Sequence edits to a nanobody against Aquifex aeolicus tRNA-specific adenosine deaminase

The target is tRNA-specific adenosine deaminase from Aquifex aeolicus: MGKEYFLKVALREAKRAFEKGEVPVGAIIVKEGEIISKAHNSVEELKDPTAHAEMLAIKEACRRLNTKYLEGCELYVTLEPCIMCSYALVLSRIEKVIFSALDKKHGGVVSVFNILDEPTLNHRVKWEYYPLEEASELLSEFFKKLRNNII

The starting nanobody, numbered sequentially rather than by an antibody scheme: QVQLVESGGGLVQAGGSLRLSCAASGFTFDDYWMAWFRRAPGKEREFVAAIRWSNGRAFYTDSVKGRFTISRDHAKNTVSLQMNSLRPEDTAVYYCAADDSEYEYDFDWYYWGQGTRVTVSA

A model of the two together, with the target as the first chain:
């Protein structure tokens, strides 16, 4: 199973968020080729500004594996993690994050900050940008609809 | 209007080197991303490397790390891809791309060049 397969599973979660009026971000956590958790952005639904897809996927994976550390796990997410979620990956000791779209305004991995590459951190989360056109289009469509509704 | 023109493609033997160049025009604001993508025969277009114009931060797909280097030249308004230790699987049409976000939330690559062909023979 390749990176694209897992990213497309995350994209299905992003589409669920879109249908609920949430920013369409989906995330999954994989260990040894097995999907441990899936989540999507739920900020509006939960009234929780930290209820990002990554945060929810981490929480569920920790619950299912009965652990606070996700060593040997990879996170697949449809949008570059923000600064908060990037550091949550470090705290959870995830091995690698793969993301399908750059967040040029809020990206914590490469676009605005470089949290994962900070040399003083005790854990090195590997990362990769693997663009999927569908992920970027879904995000762009959501924000176009949001902007038009304001005007 | 933004225009991207690639050059430097050609035929090279495995283990050799090639330098691609992308001349960019029409960008008038402070920051954007430039990238190289490639399309191998019968395959979908894939990401190769990107660089942030303002600060030169670059990143690469795993298969080219350590072999390819993306760089920018502000004076010439160009982005280059130095390709070393070339392999037959690097054979593709290479495209220059840019993301010149005019929207607050822009997540896609909107500007594309016509491509330059790279062939790596065994």
């Amino acid at each position: 199973m390749g990176k694209e397969y897992f990213l497309k599973v995350a994209l299905r979660e992003a589409k669920r968020a879109f249908e609920k009026g949430e920013v369409p971000v989906g995330a999954i956590i994989v260990k040894e080729g097995e999907i441990i958790s899936k989540a999507h952005n739920s900020v509006e639904e939960l009234k929780d500004p930290t209820a990002h897809a990554e945060m929810l996927a981490i929480k569920e994976a920790c619950r299912r594996l009965n652990t606070k550390y996700l060593e040997g796990c990879e996170l697949y997410v449809t949008l570059e993690p923000c600064i908060m979620c990037s550091y949550a990956l470090v705290l959870s000791r995830i091995e690698k994050v793969i993301f399908s779209a750059l967040d040029k305004k809020h990206g914590g991995v490469v676009s605005v900050f470089n949290i994962l590459d900070e040399p003083t951190l005790n854990h090195r989360v590997k990362w990769e940008y693997y663009p999927l056109e569908e992920a970027s289009e879904l995000l762009s469509e959501f924000f176009k609809k949001l902007r038009n509704n304001i005007i | 209007q933004v225009q991207l023109v690639e050059s430097g493609g050609g035929l090279v033997q495995a283990g050799g080197s090639l330098r691609l160049s992308c001349a960019a025009s029409g960008f008038t604001f402070d920051d954007y991303w430039m990238a190289w993508f490639r399309r191998a025969p019968g395959k979908e277009r894939e990401f190769v490397a990107a660089i942030r114009w303002s600060n030169g931060r670059a990143f690469y797909t795993d298969s080219v790390k350590g072999r390819f280097t993306i760089s920018r030249d502000h004076a010439k308004n160009t982005v280059s891809l130095q390709m070393n230790s070339l392999r037959p699987e690097d054979t593709a049409v290479y495209y220059c791309a840019a993301d010149d976000s005019e929207y607050e939330y822009d997540f896609d690559w909107y500007y594309w060049g016509q491509g330059t062909r790279v062939t790596v023979s065994a």

All structures and effects of edits described here come from computational prediction, not from measurement.

The first variant, Y105D/D108L in CDR3, is a better predicted binder than the start. Binder position 105 trades an aromatic contact with target F143 for a hydrogen bond to target S140. Where D108 rested against target S136, L108 covers S136, E137 and S140 on that helix and makes a backbone hydrogen bond to target K104. Removing an acid near target E137 may help, though the edits are not separated. This variant becomes the incumbent.

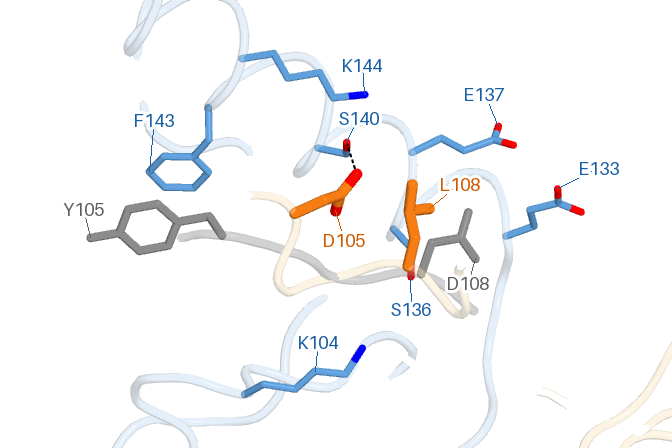
D108L and Y105D near target K104, S136, E137, S140 and F143, with old side chains gray, new ones orange and target residues blue. Throughout, dashed lines are the polar contacts of just the one model drawn; the text goes by what most predictions agree on, which may be fewer bonds.

D99W, in CDR3, is computed to be unfavorable. The aspartate's salt bridge to target K104 gives way to an indole lying along target L102, D103 and K104. Binder W109 loses target L102 and binder F37 loses target P131, suggesting that the bulky ring disturbs existing packing. The incumbent stays.

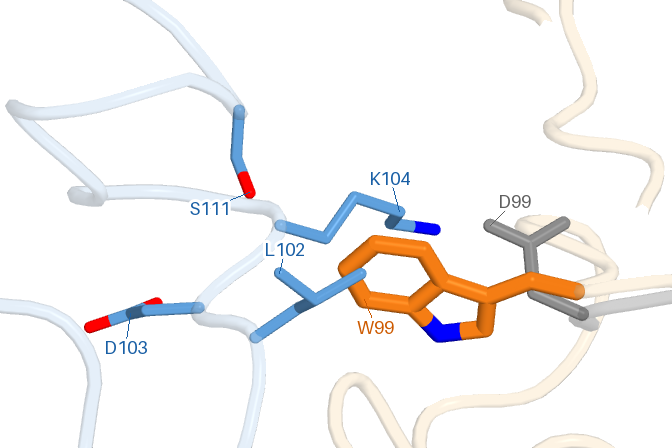
D99W beside target L102, D103, K104 and S111.

R52K/W53R/D99L leaves predicted binding about the same and is not kept. In CDR2, K52 preserves the arginine's hydrogen bond to the backbone of target S111, and position 53 has no lasting contact either way. L99 gives up the salt bridge to target K104 and only grazes target L102, a hint that the bridge is dispensable.

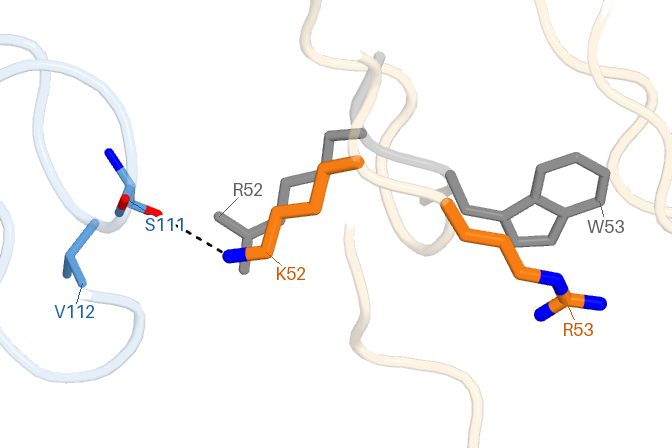
R52K and W53R with target S111 and V112.

W33Y/R52L/Y110K is predicted to stabilize the complex. In CDR1, W33 only skimmed the target, whereas Y33 sits against target L102 and K104 and hydrogen-bonds to S111. Binder L52 loses the bond to the S111 backbone, and binder position 110 in CDR3 stays out of steady contact. A smaller ring bearing a hydroxyl plausibly fits this loop better, but its share is not isolated. All three edits join the incumbent.

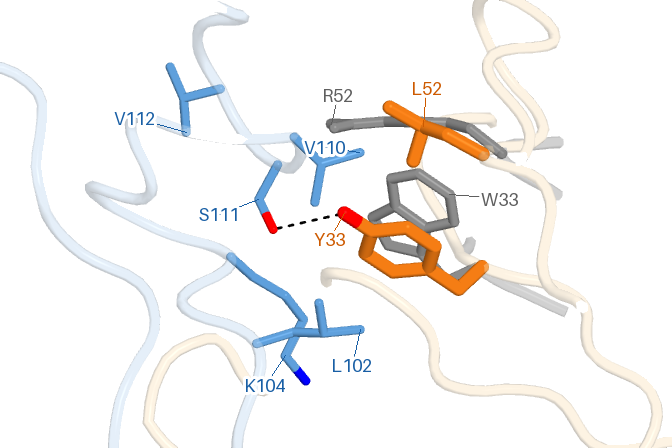
W33Y and R52L near target L102, K104, V110 and S111.

F29T/D100N/S101T is computed to be favorable and becomes the incumbent. The contacts do not explain why. Position 29 in CDR1 has no stable target contact before or after. In CDR3, N100 keeps the backbone hydrogen bond to target K104, and T101 brushes that lysine as the serine did.

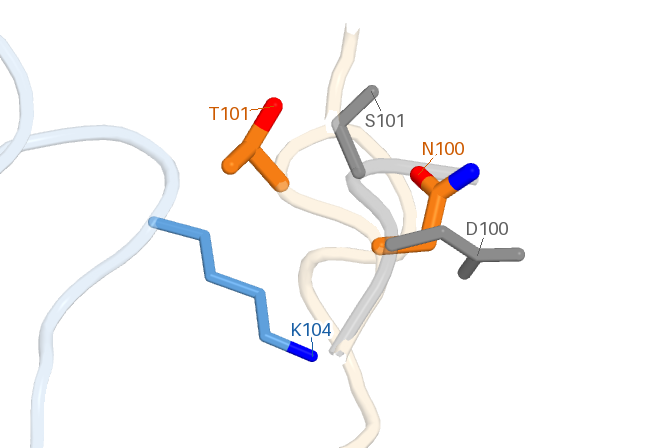
D100N and S101T beside target K104.

W53R/D99L/L108G is computed to be roughly neutral, so the incumbent stands. R53 comes into light contact with target K104, and L99 leans on that lysine in place of the salt bridge. G108 gives up the leucine's packing against target S136 and E137. Small gains and losses may be cancelling.

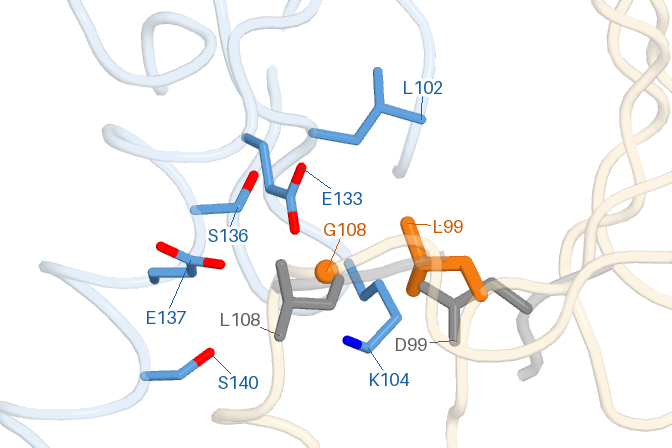
L108G and D99L with target L102, K104, S136, E137 and S140.

E104Y/D105E/D106E, all in CDR3, is predicted to destabilize the complex severely. Binder position 104 leaves its salt bridge with target K105 and, as tyrosine, lies against target F143, K144 and R147. Binder E105 loses the aspartate's contact with F143 and salt bridge to R147, while binder E106 pairs with target K105 instead of making a backbone bond to target K104. The loop appears to rearrange, and its new contacts seem a poor substitute for the old. The edits are dropped.

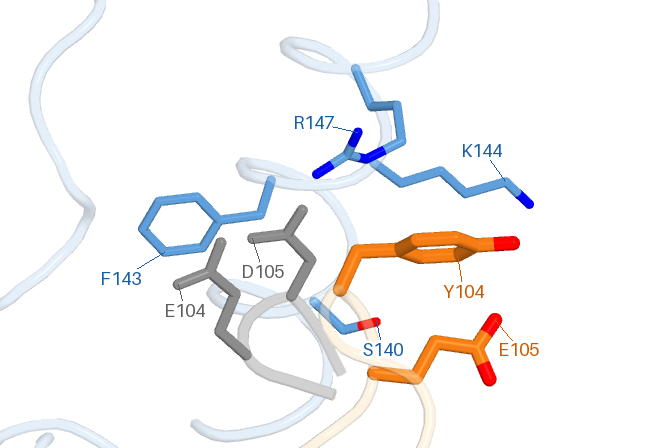
E104Y and D105E near target S140, F143, K144 and R147, with the old binder overlaid on the new pose.

M34V/L52R/L108D is a far poorer predicted binder than the incumbent and is set aside. Position 34 in CDR1 has no steady target contact, and R52 regains the bond to the backbone of target S111. D108 sits only loosely by the helix that leucine covered, close to target E133 and E137. Charge repulsion may contribute, as may altered packing inside the nanobody at position 34, since neighboring Y33 loses its contact with target L102.

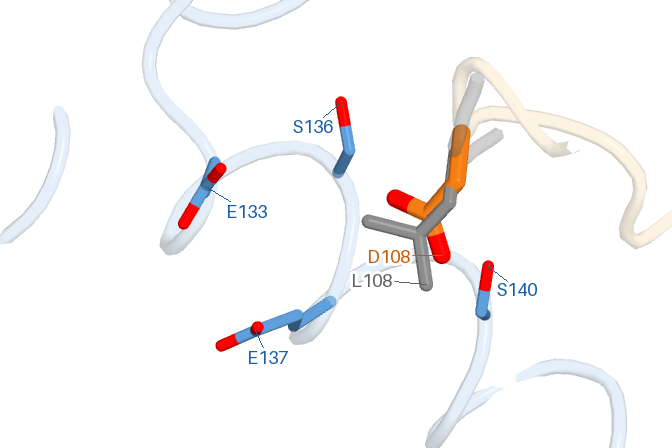
L108D beside target E133, S136, E137 and S140.

N100P/W109F, in CDR3, has little effect on predicted binding and is not carried forward. Proline, which lacks an amide hydrogen, loses the backbone bond to target K104. F109 cannot make the tryptophan's hydrogen bond to target Y129 and settles against target L102. New CDR2 hydrogen bonds to the backbone of target S111 and V112 may compensate.

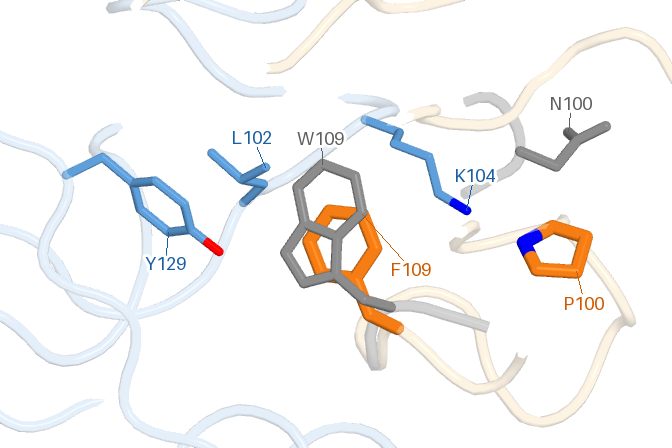
W109F and N100P with target L102, K104 and Y129.

F107Y/L108H, also in CDR3, is computed to be unfavorable. Y107 retains the phenylalanine's contacts with target L79, S136, L139 and F143, and H108 keeps the leucine's while adding a hydrogen bond to target E133. These contacts show no obvious fault. A hydroxyl in a largely nonpolar pocket may be costly, and binder Y33 also loses its packing with target K104. The incumbent is unchanged.

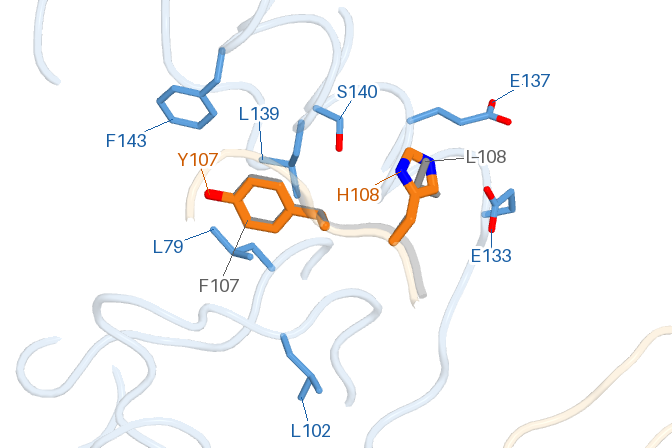
F107Y and L108H among target L79, E133, E137, L139 and F143.

D99Y/D105Q/L108R is a poorer predicted binder and is not kept. Y99 contacts target L102 instead of pairing with target K104. Binder Q105 stays on target F143 and hydrogen-bonds to target K105, but lacks the charge for the salt bridge to target R147. R108 covers the same residues as leucine. The lost R147 pairing and another large ring at position 99 are both possible causes.

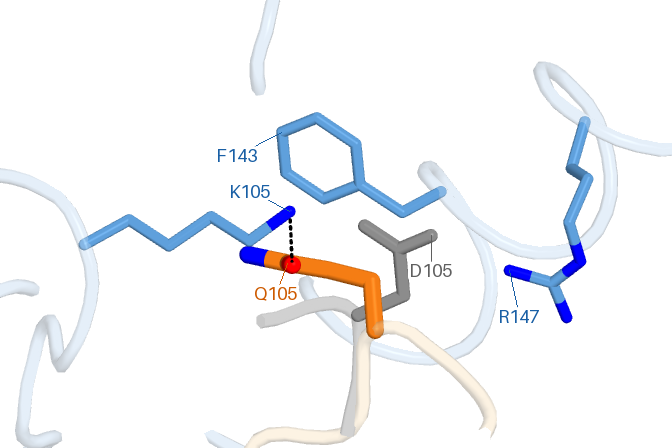
D105Q near target K105, F143 and R147.

L52K/D99L/L108D is predicted to bind about as well as the incumbent, which remains in place. K52 hydrogen-bonds to the backbone of target S111, and L99 has no lasting contact. Here D108 stays against the helix and hydrogen-bonds to target S140 and the E137 backbone, despite that glutamate's like charge. These bonds or the other edits may offset the repulsion.

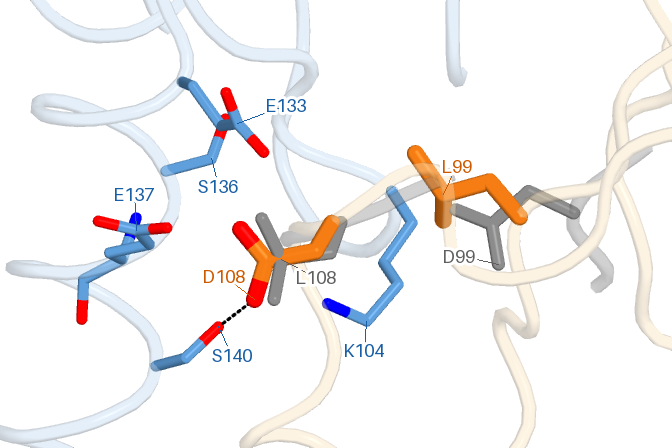
L108D and D99L with target K104, E133, S136, E137 and S140.

L108D alone is predicted to destabilize the complex. Close packing against target S136 and E137 becomes a set of glancing contacts. With the edit isolated, the likely reading is that a helix face carrying target E133 and E137 suits a neutral aliphatic side chain better than a short acid. The incumbent keeps L108.

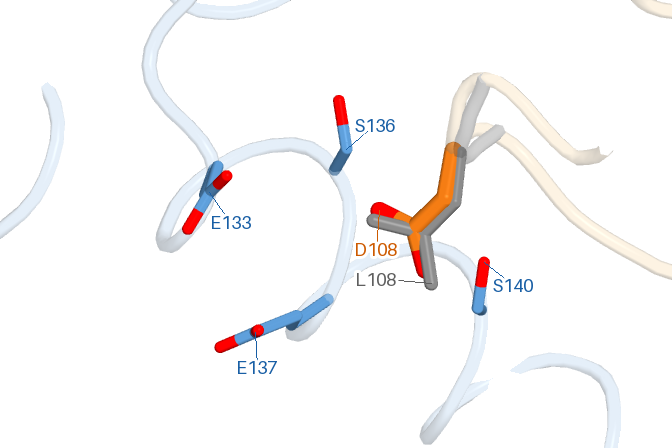
L108D near target E133, S136, E137 and S140.

D99L alone is computed to be slightly favorable and enters the incumbent. The salt bridge to target K104 disappears, and leucine makes no steady contact in its place. Any benefit seems indirect: binder T101 now rests on target K104, binder D105 gains a backbone bond to target S140, and binder R57 bonds to the backbone of target V112. This small gain may have masked small costs in the neutral variants that contained it.

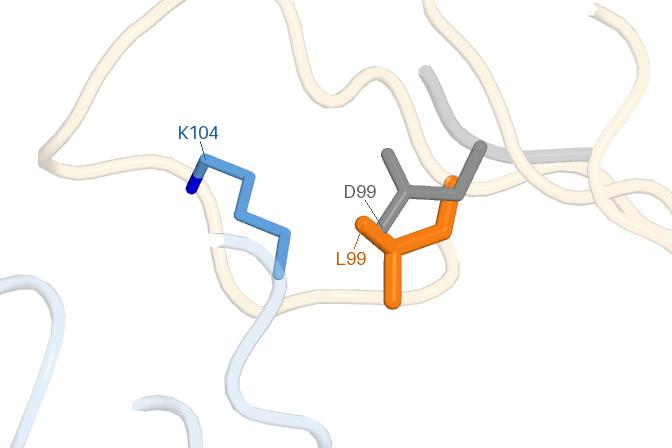
D99L beside target K104.

E104Y/L108D is a poorer predicted binder and is discarded. Binder Y104 lies against target K105 and F143 but loses the glutamate's salt bridge to that lysine. D108 keeps contact with the helix and hydrogen-bonds to target S140 and the E137 backbone. The result agrees with the cost of L108D alone, so the tyrosine's own effect is uncertain.

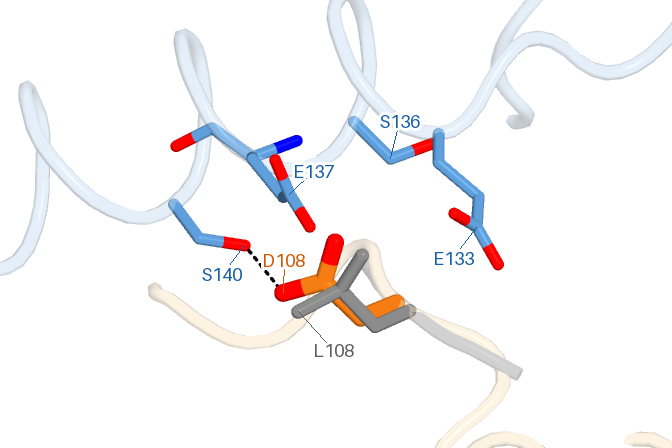
L108D with target E133, S136, E137 and S140.

The best design overall carries F29T/W33Y/R52L/D99L/D100N/S101T/Y105D/D108L/Y110K. It is a far better predicted binder than the start, and its interface is modelled with confidence. Its sequence is: QVQLVESGGGLVQAGGSLRLSCAASGFTTDDYYMAWFRRAPGKEREFVAAILWSNGRAFYTDSVKGRFTISRDHAKNTVSLQMNSLRPEDTAVYYCAALNTEYEDDFLWKYWGQGTRVTVSA

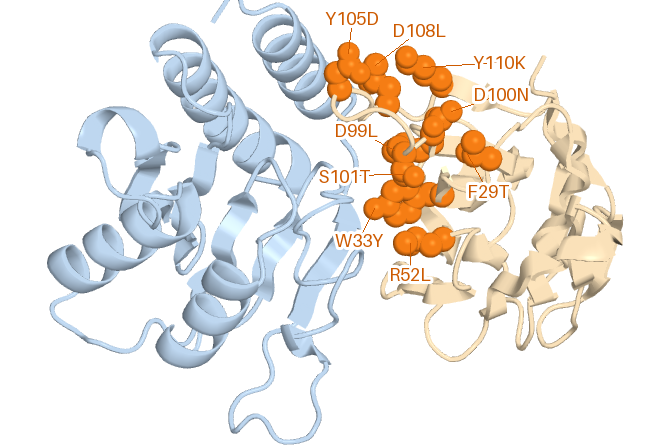
The final complex, with the target pale blue, the binder pale orange and side chains that differ from the start as orange spheres.

Against this target, the predictions favor a CDR3 that combines nonpolar packing with well-placed acids. Binder F107 sits among target L79, L139 and F143, and binder L108 covers target S136 and E137. Binder E104 and D105 pair with target K105 and R147, respectively, while binder Y103 and D106 make backbone hydrogen bonds with target K104. Among these, only the preference for leucine over aspartate at 108 rests on a single-edit comparison.

Aromatic side chains carry much of the remaining interface. Binder Y33 meets target L102, K104 and S111, and binder W109 meets target L102 and Y129, though phenylalanine there is tolerated alongside N100P. The unedited framework residues F37, F47 and F59 cover a patch formed by target L102, V110, Y129 and P131. Binder position 99 needs no salt bridge and slightly favors leucine, and position 52 can do without its hydrogen bond.

The predictions disfavor tryptophan at binder position 99 and aspartate at 108. Less certainly, because the edits came in groups, they also disfavor replacing the acids at 104 to 106 together or making 107 and 108 both more polar. An added hydrogen bond or salt bridge is not by itself a sign of better predicted binding.